# Designing a nanobody against a plant Gnk2-homologous domain

The starting design is a 124-residue nanobody that sits across the strands, loops and a helix of its target, the Gnk2-homologous domain of cysteine-rich repeat secretory protein 26 from Arabidopsis thaliana. All structures and outcomes here are computed, not measured.

Target sequence: YLNHQCNNTQGRYTHGSTFEKNLNQVLHNISNLDLRYGYAYVSNVVAYKVSKDPNIVFVLLQCRGDSFGSKCHSCLSTAVSGLRERCPGNRGATIWYDQCLLEISSVDS

Starting design: EVQLLESGGGEVQPGGSLRLSCAASGFTFSLVGMSWYRQAPGKQREWVSTITRGGRTYYAESVKGRFTISRDNAKNTLYLQMSSLRAEDTAVYYCATLAMVETSDGTTTLRYYWGQGTLVTVKP

In silico complex, binder last:
Amino acid sequence: YLNHQCNNTQGRYTHGSTFEKNLNQVLHNISNLDLRYGYAYVSNVVAYKVSKDPNIVFVLLQCRGDSFGSKCHSCLSTAVSGLRERCPGNRGATIWYDQCLLEISSVDS
Amino acid sequence: EVQLLESGGGEVQPGGSLRLSCAASGFTFSLVGMSWYRQAPGKQREWVSTITRGGRTYYAESVKGRFTISRDNAKNTLYLQMSSLRAEDTAVYYCATLAMVETSDGTTTLRYYWGQGTLVTVKP
């Protein structure tokens, strides 16, 4: 663990909300990648969706160059847990570990 | 169907510059993040840079300060401006995107889309 930042300006979500379901879907799909490139930037919408969706979720995962594959997976799991602990219910947040960073957002800043 | 077509590769001397382009079609370009990857002969493909749909940029450490990624959403085009090129930058450069797609059974999955690549050669 290095640092975290909760972005309170994007608002919050509640347990069981559509935003939480979309977030979990994206995180689940990223966890199914082999992460051999150590990088993923995705949203929960298909590429043809319009830009106005109040429940859209963006996720960025970036692993350090010596932490691809299984190390990237382990860091993702740790980062997801850490983000939920340190920024519970935030629609935007970033967490940094030695081996990776994870960012969630409701906007595509 | 998603299509990505790279261009602008060529031969350059060390310290030189090149600008790569990637023409995109078959999807809504403005709604996805776009990336550049590269693969040197005999090496594993590696991530180079990403630009988000909102314009935030990220770079691999090996190219920070030398490469600049940009996009023109009106032209459905991704760019990579490369400067201060070194021999170790010699590679085939690929335009890529990672997107969620719906399958016919209603599930979603993540899929990489790749161009054919454009060769950049930095002469020793």

Numbering runs sequentially along each chain, without an antibody scheme. The binder's CDR1 meets the target loop around Ala47, while CDR2 covers target Tyr39, Tyr41, Phe58 and Leu60 and forms salt bridges with Glu103 and Asp108. CDR3 lies on a hydrophobic patch that includes target Leu33 and Val42, and the framework cradles target Tyr37. Each step changes the running best, initially this design.

## Step 1: Gly33Ser, Arg56Tyr and Thr108Pro

Binder Gly33 grazes target Tyr41, Arg56 pairs with target Glu103 and hydrogen-bonds to Ser109, and Thr108 hydrogen-bonds to target Gln25. Under these changes, the predicted interface becomes neither clearly stronger nor weaker, and the starting design stays.

Tyr56 rests against target Asp108 and Ser109, Pro108 against Gln25, and Ser33 remains peripheral. The salt bridges from binder positions 53 and 56 disappear, but new hydrogen bonds from binder Thr52 and Tyr58 may compensate.

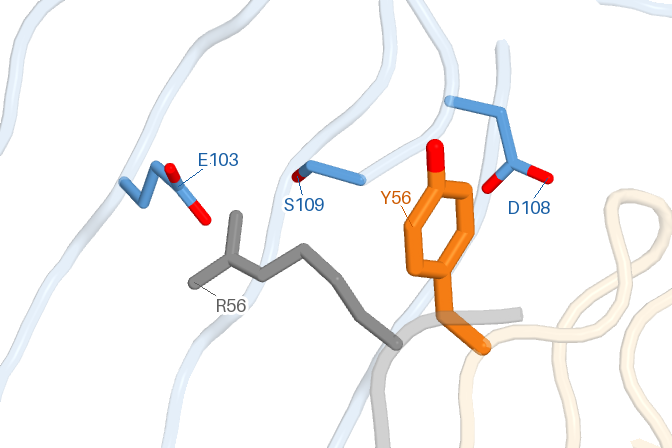
Arg56Tyr near target Glu103, Asp108 and Ser109, with the old side chain gray, the new one orange and target residues blue. Throughout, dashed lines are the polar contacts of just the one model drawn; the text follows the consensus of the predictions, so the two can differ.

## Step 2: Thr109Asp

Thr109, in CDR3, only brushes target Asn29. In this model, Thr109Asp appears to leave the binder no better or worse at binding, and it is set aside. Aspartate is equally marginal, so its charge probably finds little to engage.

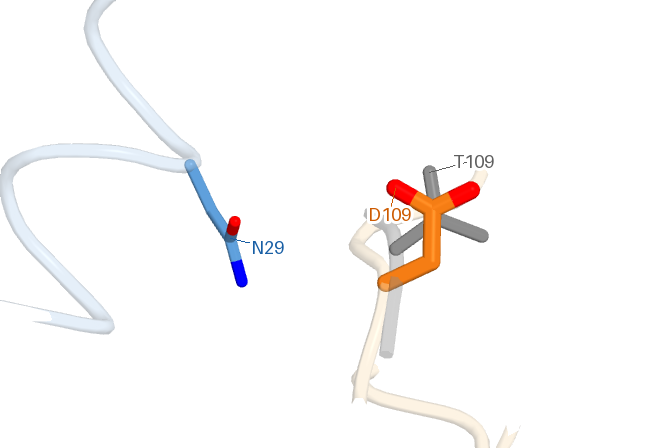
Thr109Asp beside target Asn29.

## Step 3: Arg53Lys, Leu98Pro and Leu110His

CDR2's Arg53 touches target Phe58 and pairs with Asp108. CDR3's Leu98 and Leu110 together cover target Asn29, Ile30, Leu33, Ala40 and Val42. When it comes to these changes, predicted binding gets far worse, and they are discarded.

No reliable binding pose emerges. Proline may distort the backbone, and polar histidine may suit the hydrophobic patch poorly, but no single change can be blamed.

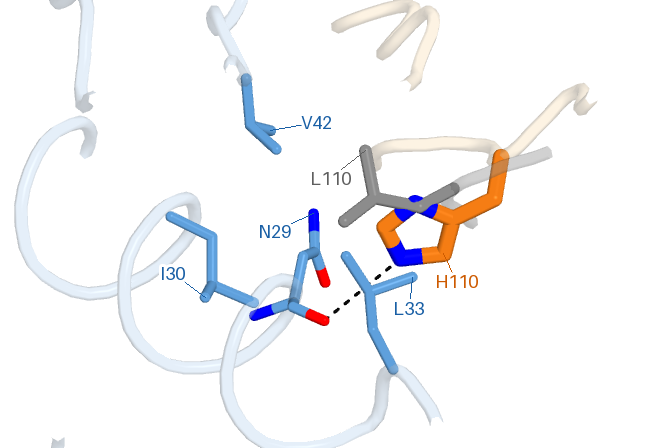
Leu110His with target Asn29, Ile30, Leu33 and Val42.

## Step 4: Thr52Trp

Thr52, in CDR2, lies against target Tyr41. The prediction for Thr52Trp: essentially no change in binding.

The large ring also reaches target Phe58, Leu60 and Asp108, while binder Leu31 leaves target Val50. Wider contact apparently brings no net benefit, and threonine stays.

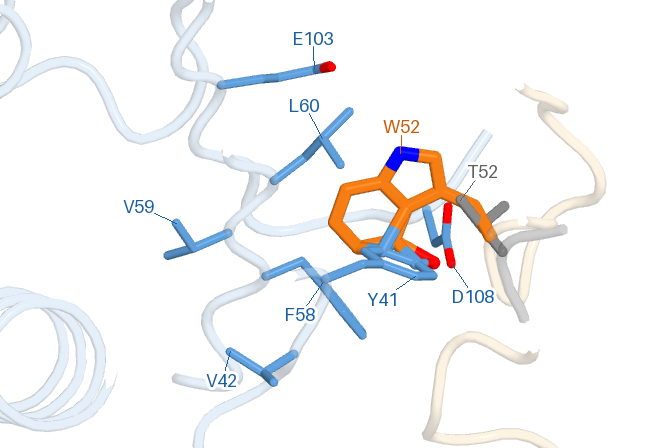
Thr52Trp among target Tyr41, Phe58, Leu60 and Asp108.

## Step 5: Thr28Ile

Thr28, in CDR1, scarcely reaches target Ala47 and Tyr48. Thr28Ile seems to help predicted binding greatly, and this design becomes the running best.

Ile28 packs against target Tyr48 and Lys49, and its backbone hydrogen-bonds to that of Ala47. The larger nonpolar side chain probably settles against the ring and lysine's hydrocarbon stem, holding the backbones together. Binder Leu31 also shifts from target Val50 to Val45.

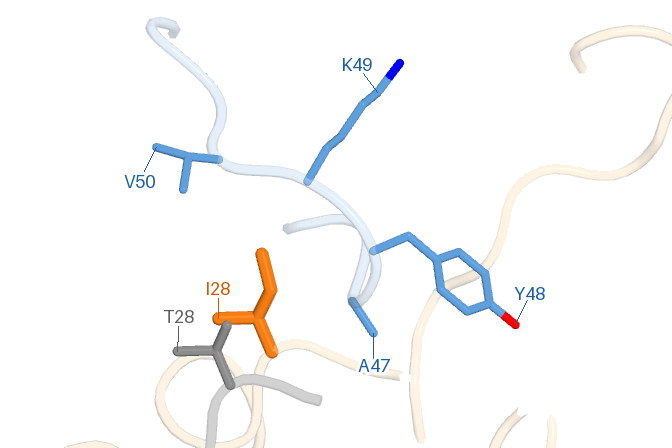
Thr28Ile beside target Ala47, Tyr48, Lys49 and Val50.

## Step 6: Leu98Met

Binder Leu98 now touches target Leu33 and Ala40. Under Leu98Met, the interface is predicted to become weaker, so leucine stays.

Methionine keeps those partners and adds target Val42, but binder Met100 loses target Val26 and Val46. The longer, more flexible chain may disturb neighboring packing.

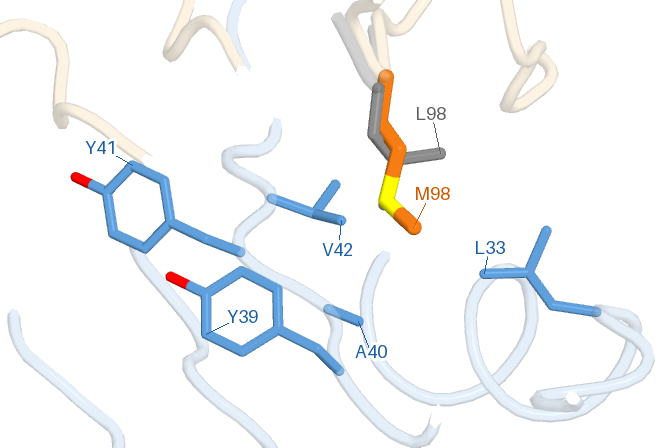
Leu98Met with target Leu33, Ala40 and Val42.

## Step 7: Leu31Arg

Leu31, in CDR1, rests on target Val45. In this model, Leu31Arg appears to leave the binder worse at binding, and it is dropped.

Arginine gives up that contact for a hydrogen bond to the backbone of target Ser51, which probably does not repay the lost hydrophobic packing.

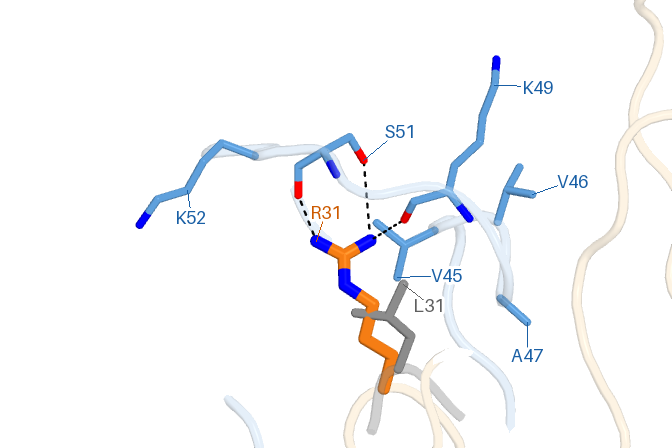
Leu31Arg near target Val45, Ala47 and Ser51.

## Step 8: Met100Leu

CDR3's Met100 touches target Val26, Asn29, Asn44 and Val46 and shares a backbone hydrogen bond with Ala47. With Met100Leu, predicted binding stays about where it was, and methionine remains.

Leucine keeps the backbone bond and lies along target Asn44, Val45 and Val46. Added loop contact may offset its withdrawal from the helix.

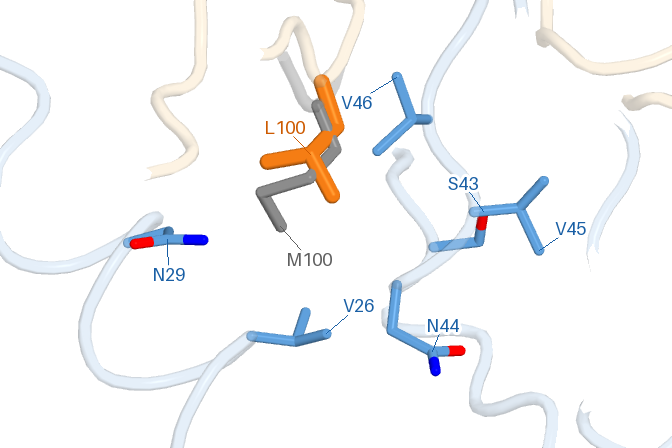
Met100Leu with target Val26, Asn29, Asn44, Val45 and Val46.

## Step 9: Gly33Arg, Leu98Phe and Leu110Phe

Binder Gly33 lies just within reach of target Tyr41, while the leucines cover the patch around target Leu33. The prediction for this trio: a far worse binder, which is not kept.

The binder cannot be placed with confidence. Every replacement is larger, so crowding is plausible, although their effects cannot be separated.

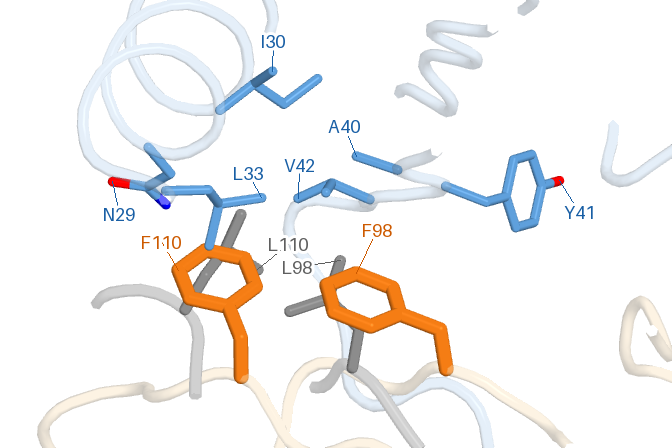
Leu110Phe and Leu98Phe with target Asn29, Ile30, Leu33, Ala40 and Val42.

## Step 10: Ala99Gln

Ala99, in CDR3, makes only glancing contact with target Ala47. Ala99Gln seems to help predicted binding and joins the running best.

Glutamine itself merely brushes target Val42 and Ala47, so the benefit may be indirect. Binder Ile28 and Leu31 gain packing against target Ala47, and binder Thr108 hydrogen-bonds to target Asn29, although binder Met100 loses its backbone bond.

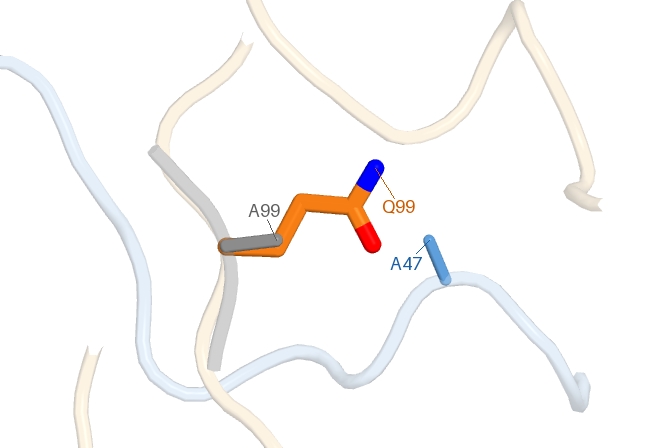
Ala99Gln beside target Ala47.

## Step 11: Ile28Arg, Gly54Phe and Tyr58Leu

Binder Ile28 holds target Ala47 through Lys49. In CDR2, Gly54's backbone hydrogen-bonds to target Asp108, and Tyr58 touches target Leu60. Under these changes, the modelled interface becomes weaker, and none is kept.

Arg28 hardly reaches the target loop, Phe54 trades the hydrogen bond for packing, and Leu58 adds target Tyr39. Binder Arg53 also loses its salt bridge. The losses probably outweigh the new packing.

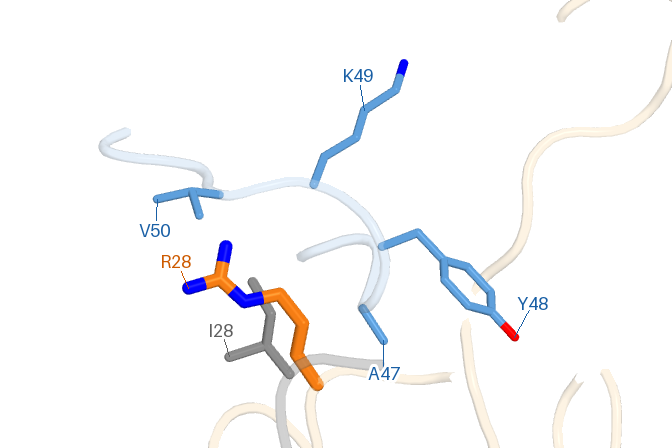
Ile28Arg near target Ala47, Tyr48, Lys49 and Val50.

## Step 12: Phe27Tyr, Met34Ile and Tyr58Met

In CDR1, Phe27 touches target Ala47 and Met34 has no lasting target contact. Binder Tyr58 rests on target Leu60. In this model, the changes appear to leave the binder better at binding, and all are carried forward.

Tyr27 keeps target Ala47, Ile34 stays off the interface, and Met58 spans target Tyr39 and Leu60. Flexible methionine may fit this hydrophobic surface well, but its contribution is not isolated.

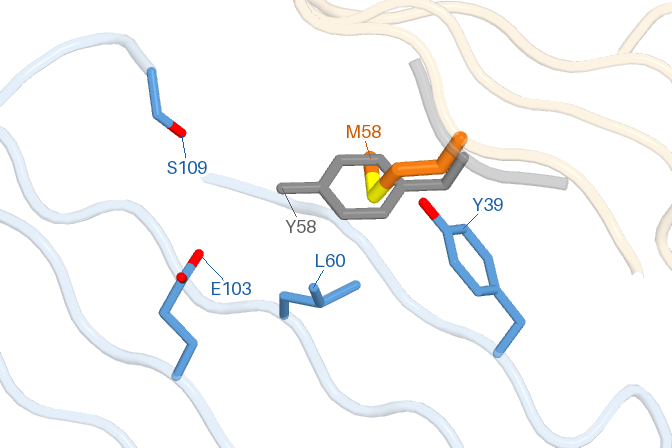
Tyr58Met with target Tyr39, Leu60, Glu103 and Ser109.

## Step 13: Thr103Val

Thr103, in CDR3, has no steady partner on the target. When it comes to Thr103Val, predicted binding stays roughly level, and threonine is retained. The similarly sized valine also finds no partner, which probably explains the result.

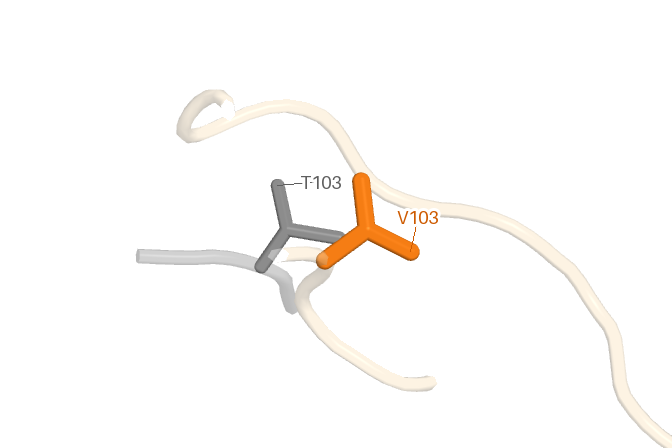
Thr103Val, with no target residue close enough to draw.

## Step 14: Gly106Ser

Gly106, also in CDR3, makes no persistent target contact. The prediction for Gly106Ser: no appreciable change in binding, so glycine stays. Serine likewise remains clear of the target, and the loop seems to tolerate its small side chain.

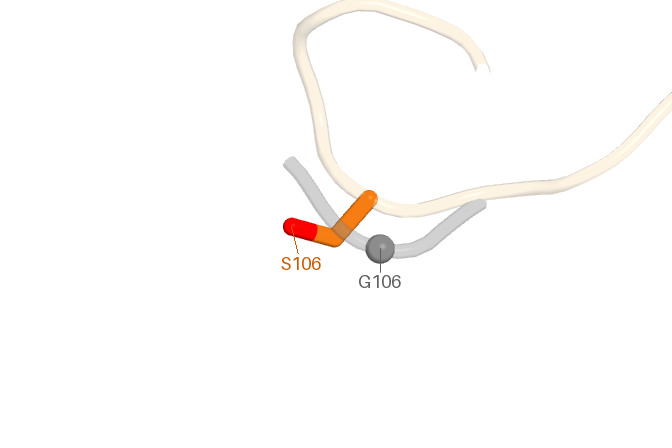
Gly106Ser, with no target residue near enough to show.

## Step 15: Ile28Thr

Binder Ile28 packs against target Ala47 and Lys49 and hydrogen-bonds to the Ala47 backbone. Restoring threonine seems to hurt predicted binding, so isoleucine stays.

The backbone bond and close packing vanish, and binder Leu31 loses target Ala47. This supports the inference that isoleucine seats CDR1 on the loop.

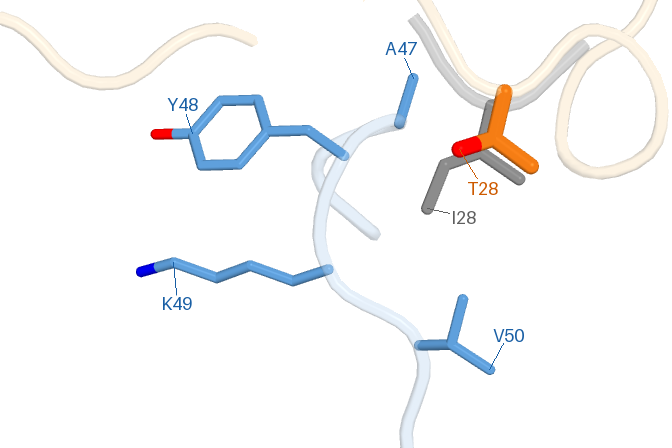
Ile28Thr beside target Ala47, Tyr48, Lys49 and Val50.

## Step 16: Gly54Ile

Binder Gly54 hydrogen-bonds through its backbone to target Asp108. Under Gly54Ile, the interface is expected to become weaker, and the change is dropped.

Like phenylalanine earlier, isoleucine touches the aspartate but loses the bond. A nonpolar group is probably a poor partner for the carboxylate, and the turn may need glycine's flexibility.

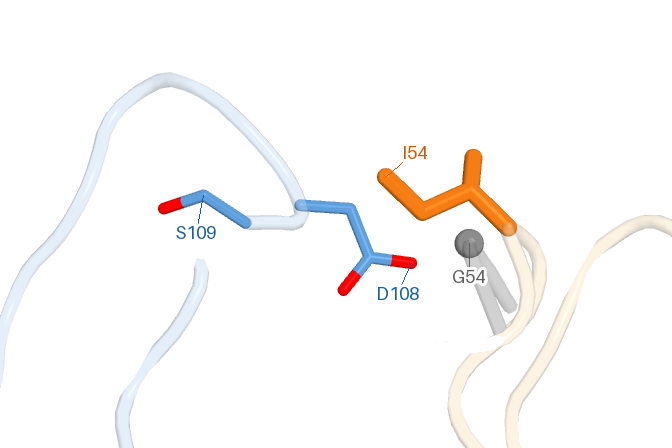
Gly54Ile near target Asp108 and Ser109.

## Step 17: Met100Tyr

Binder Met100 touches target Val26, Asn29, Asn44 and Val46. In this model, Met100Tyr appears to leave the binder worse at binding, and it is rejected.

Tyrosine hydrogen-bonds to target Asn29 and adds Val42 and Ser43, but leaves Val46. Binder Glu102 and Thr108 lose target Val46 and Gln25, respectively, suggesting that the rigid ring displaces the rest of CDR3.

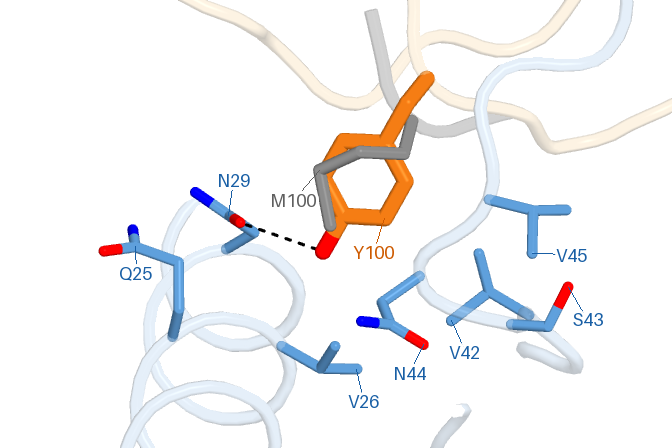
Met100Tyr among target Val26, Asn29, Val42, Ser43 and Asn44.

## Step 18: Tyr112Met

CDR3's Tyr112 lies against target Tyr37 and hydrogen-bonds to the backbone of target Tyr39. With Tyr112Met, predicted binding stays about where it was, and the running best stands.

Methionine makes no steady target contact. The contacts do not explain why this loss costs so little.

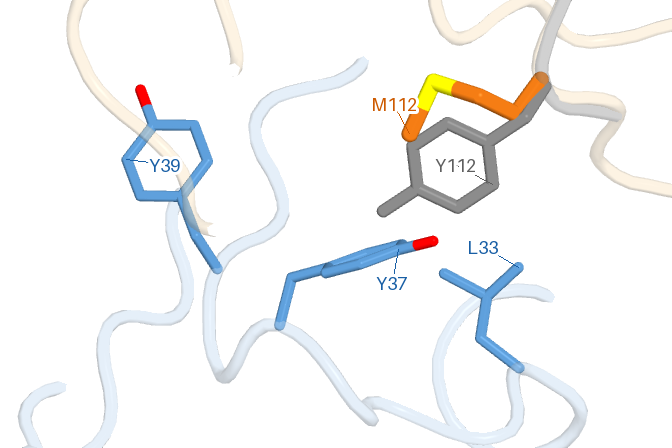
Tyr112Met near target Leu33, Tyr37 and Tyr39.

## Step 19: Met100Asn

Binder Met100 still bridges the target's helix and its loop at Asn44 and Val46. The prediction for Met100Asn: binding much as before, so methionine stays.

Asparagine touches target Asn44 and hydrogen-bonds to Asn29 and the backbones of Ser43 and Val45. These polar contacts plausibly replace the lost packing.

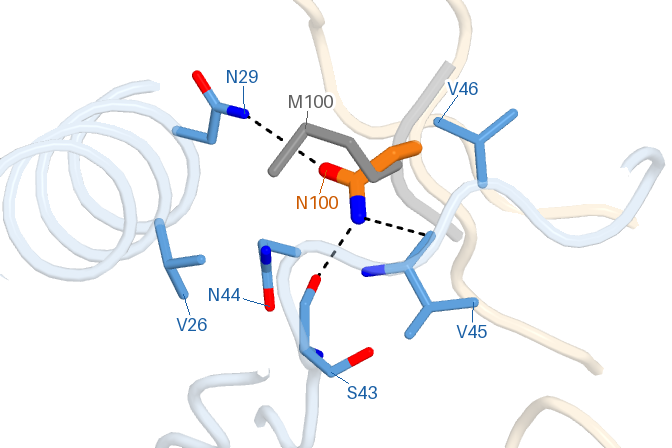
Met100Asn with target Asn29, Ser43, Asn44 and Val45.

## The final design

The overall best comes from step 12 and carries Phe27Tyr, Thr28Ile, Met34Ile, Tyr58Met and Ala99Gln. It is predicted to bind far better than the start, with a confidently modelled interface.

Final design: EVQLLESGGGEVQPGGSLRLSCAASGYIFSLVGISWYRQAPGKQREWVSTITRGGRTMYAESVKGRFTISRDNAKNTLYLQMSSLRAEDTAVYYCATLQMVETSDGTTTLRYYWGQGTLVTVKP

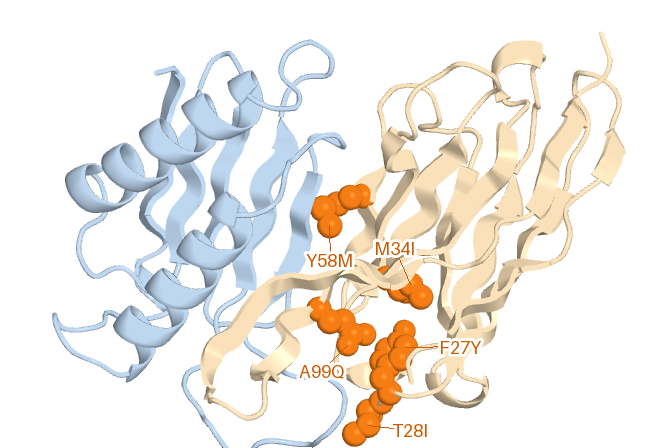
The final complex, with the target pale blue, the binder pale orange and side chains that differ from the start as orange spheres.

## What this target wants from a binder

The predictions most clearly favor a hydrophobic CDR1 against the target loop from Val45 to Lys49. Isoleucine at binder position 28 supplies packing and seems to support a backbone hydrogen bond, while leucine outperforms arginine at 31.

On the patch around target Leu33 and Val42, they favor keeping binder Leu98 and Leu110. Even methionine is worse at 98, although 110 is changed only in combinations. Binder position 99 prefers glutamine to alanine, and 100 accepts methionine, leucine or asparagine but fares worse with bulky tyrosine.

In CDR2, the predictions favor Gly54, whose backbone meets target Asp108. Binder Met58 is favored as part of a set with Tyr27 and Ile34. The framework contacts around target Tyr37 persist but go untested, while the single changes at binder positions 52, 103, 106, 109 and 112 make little difference.

The changes to avoid are those that trade CDR1's hydrophobic packing for polar or charged groups, put bulk at binder position 54, or crowd CDR3 where it already fits the target.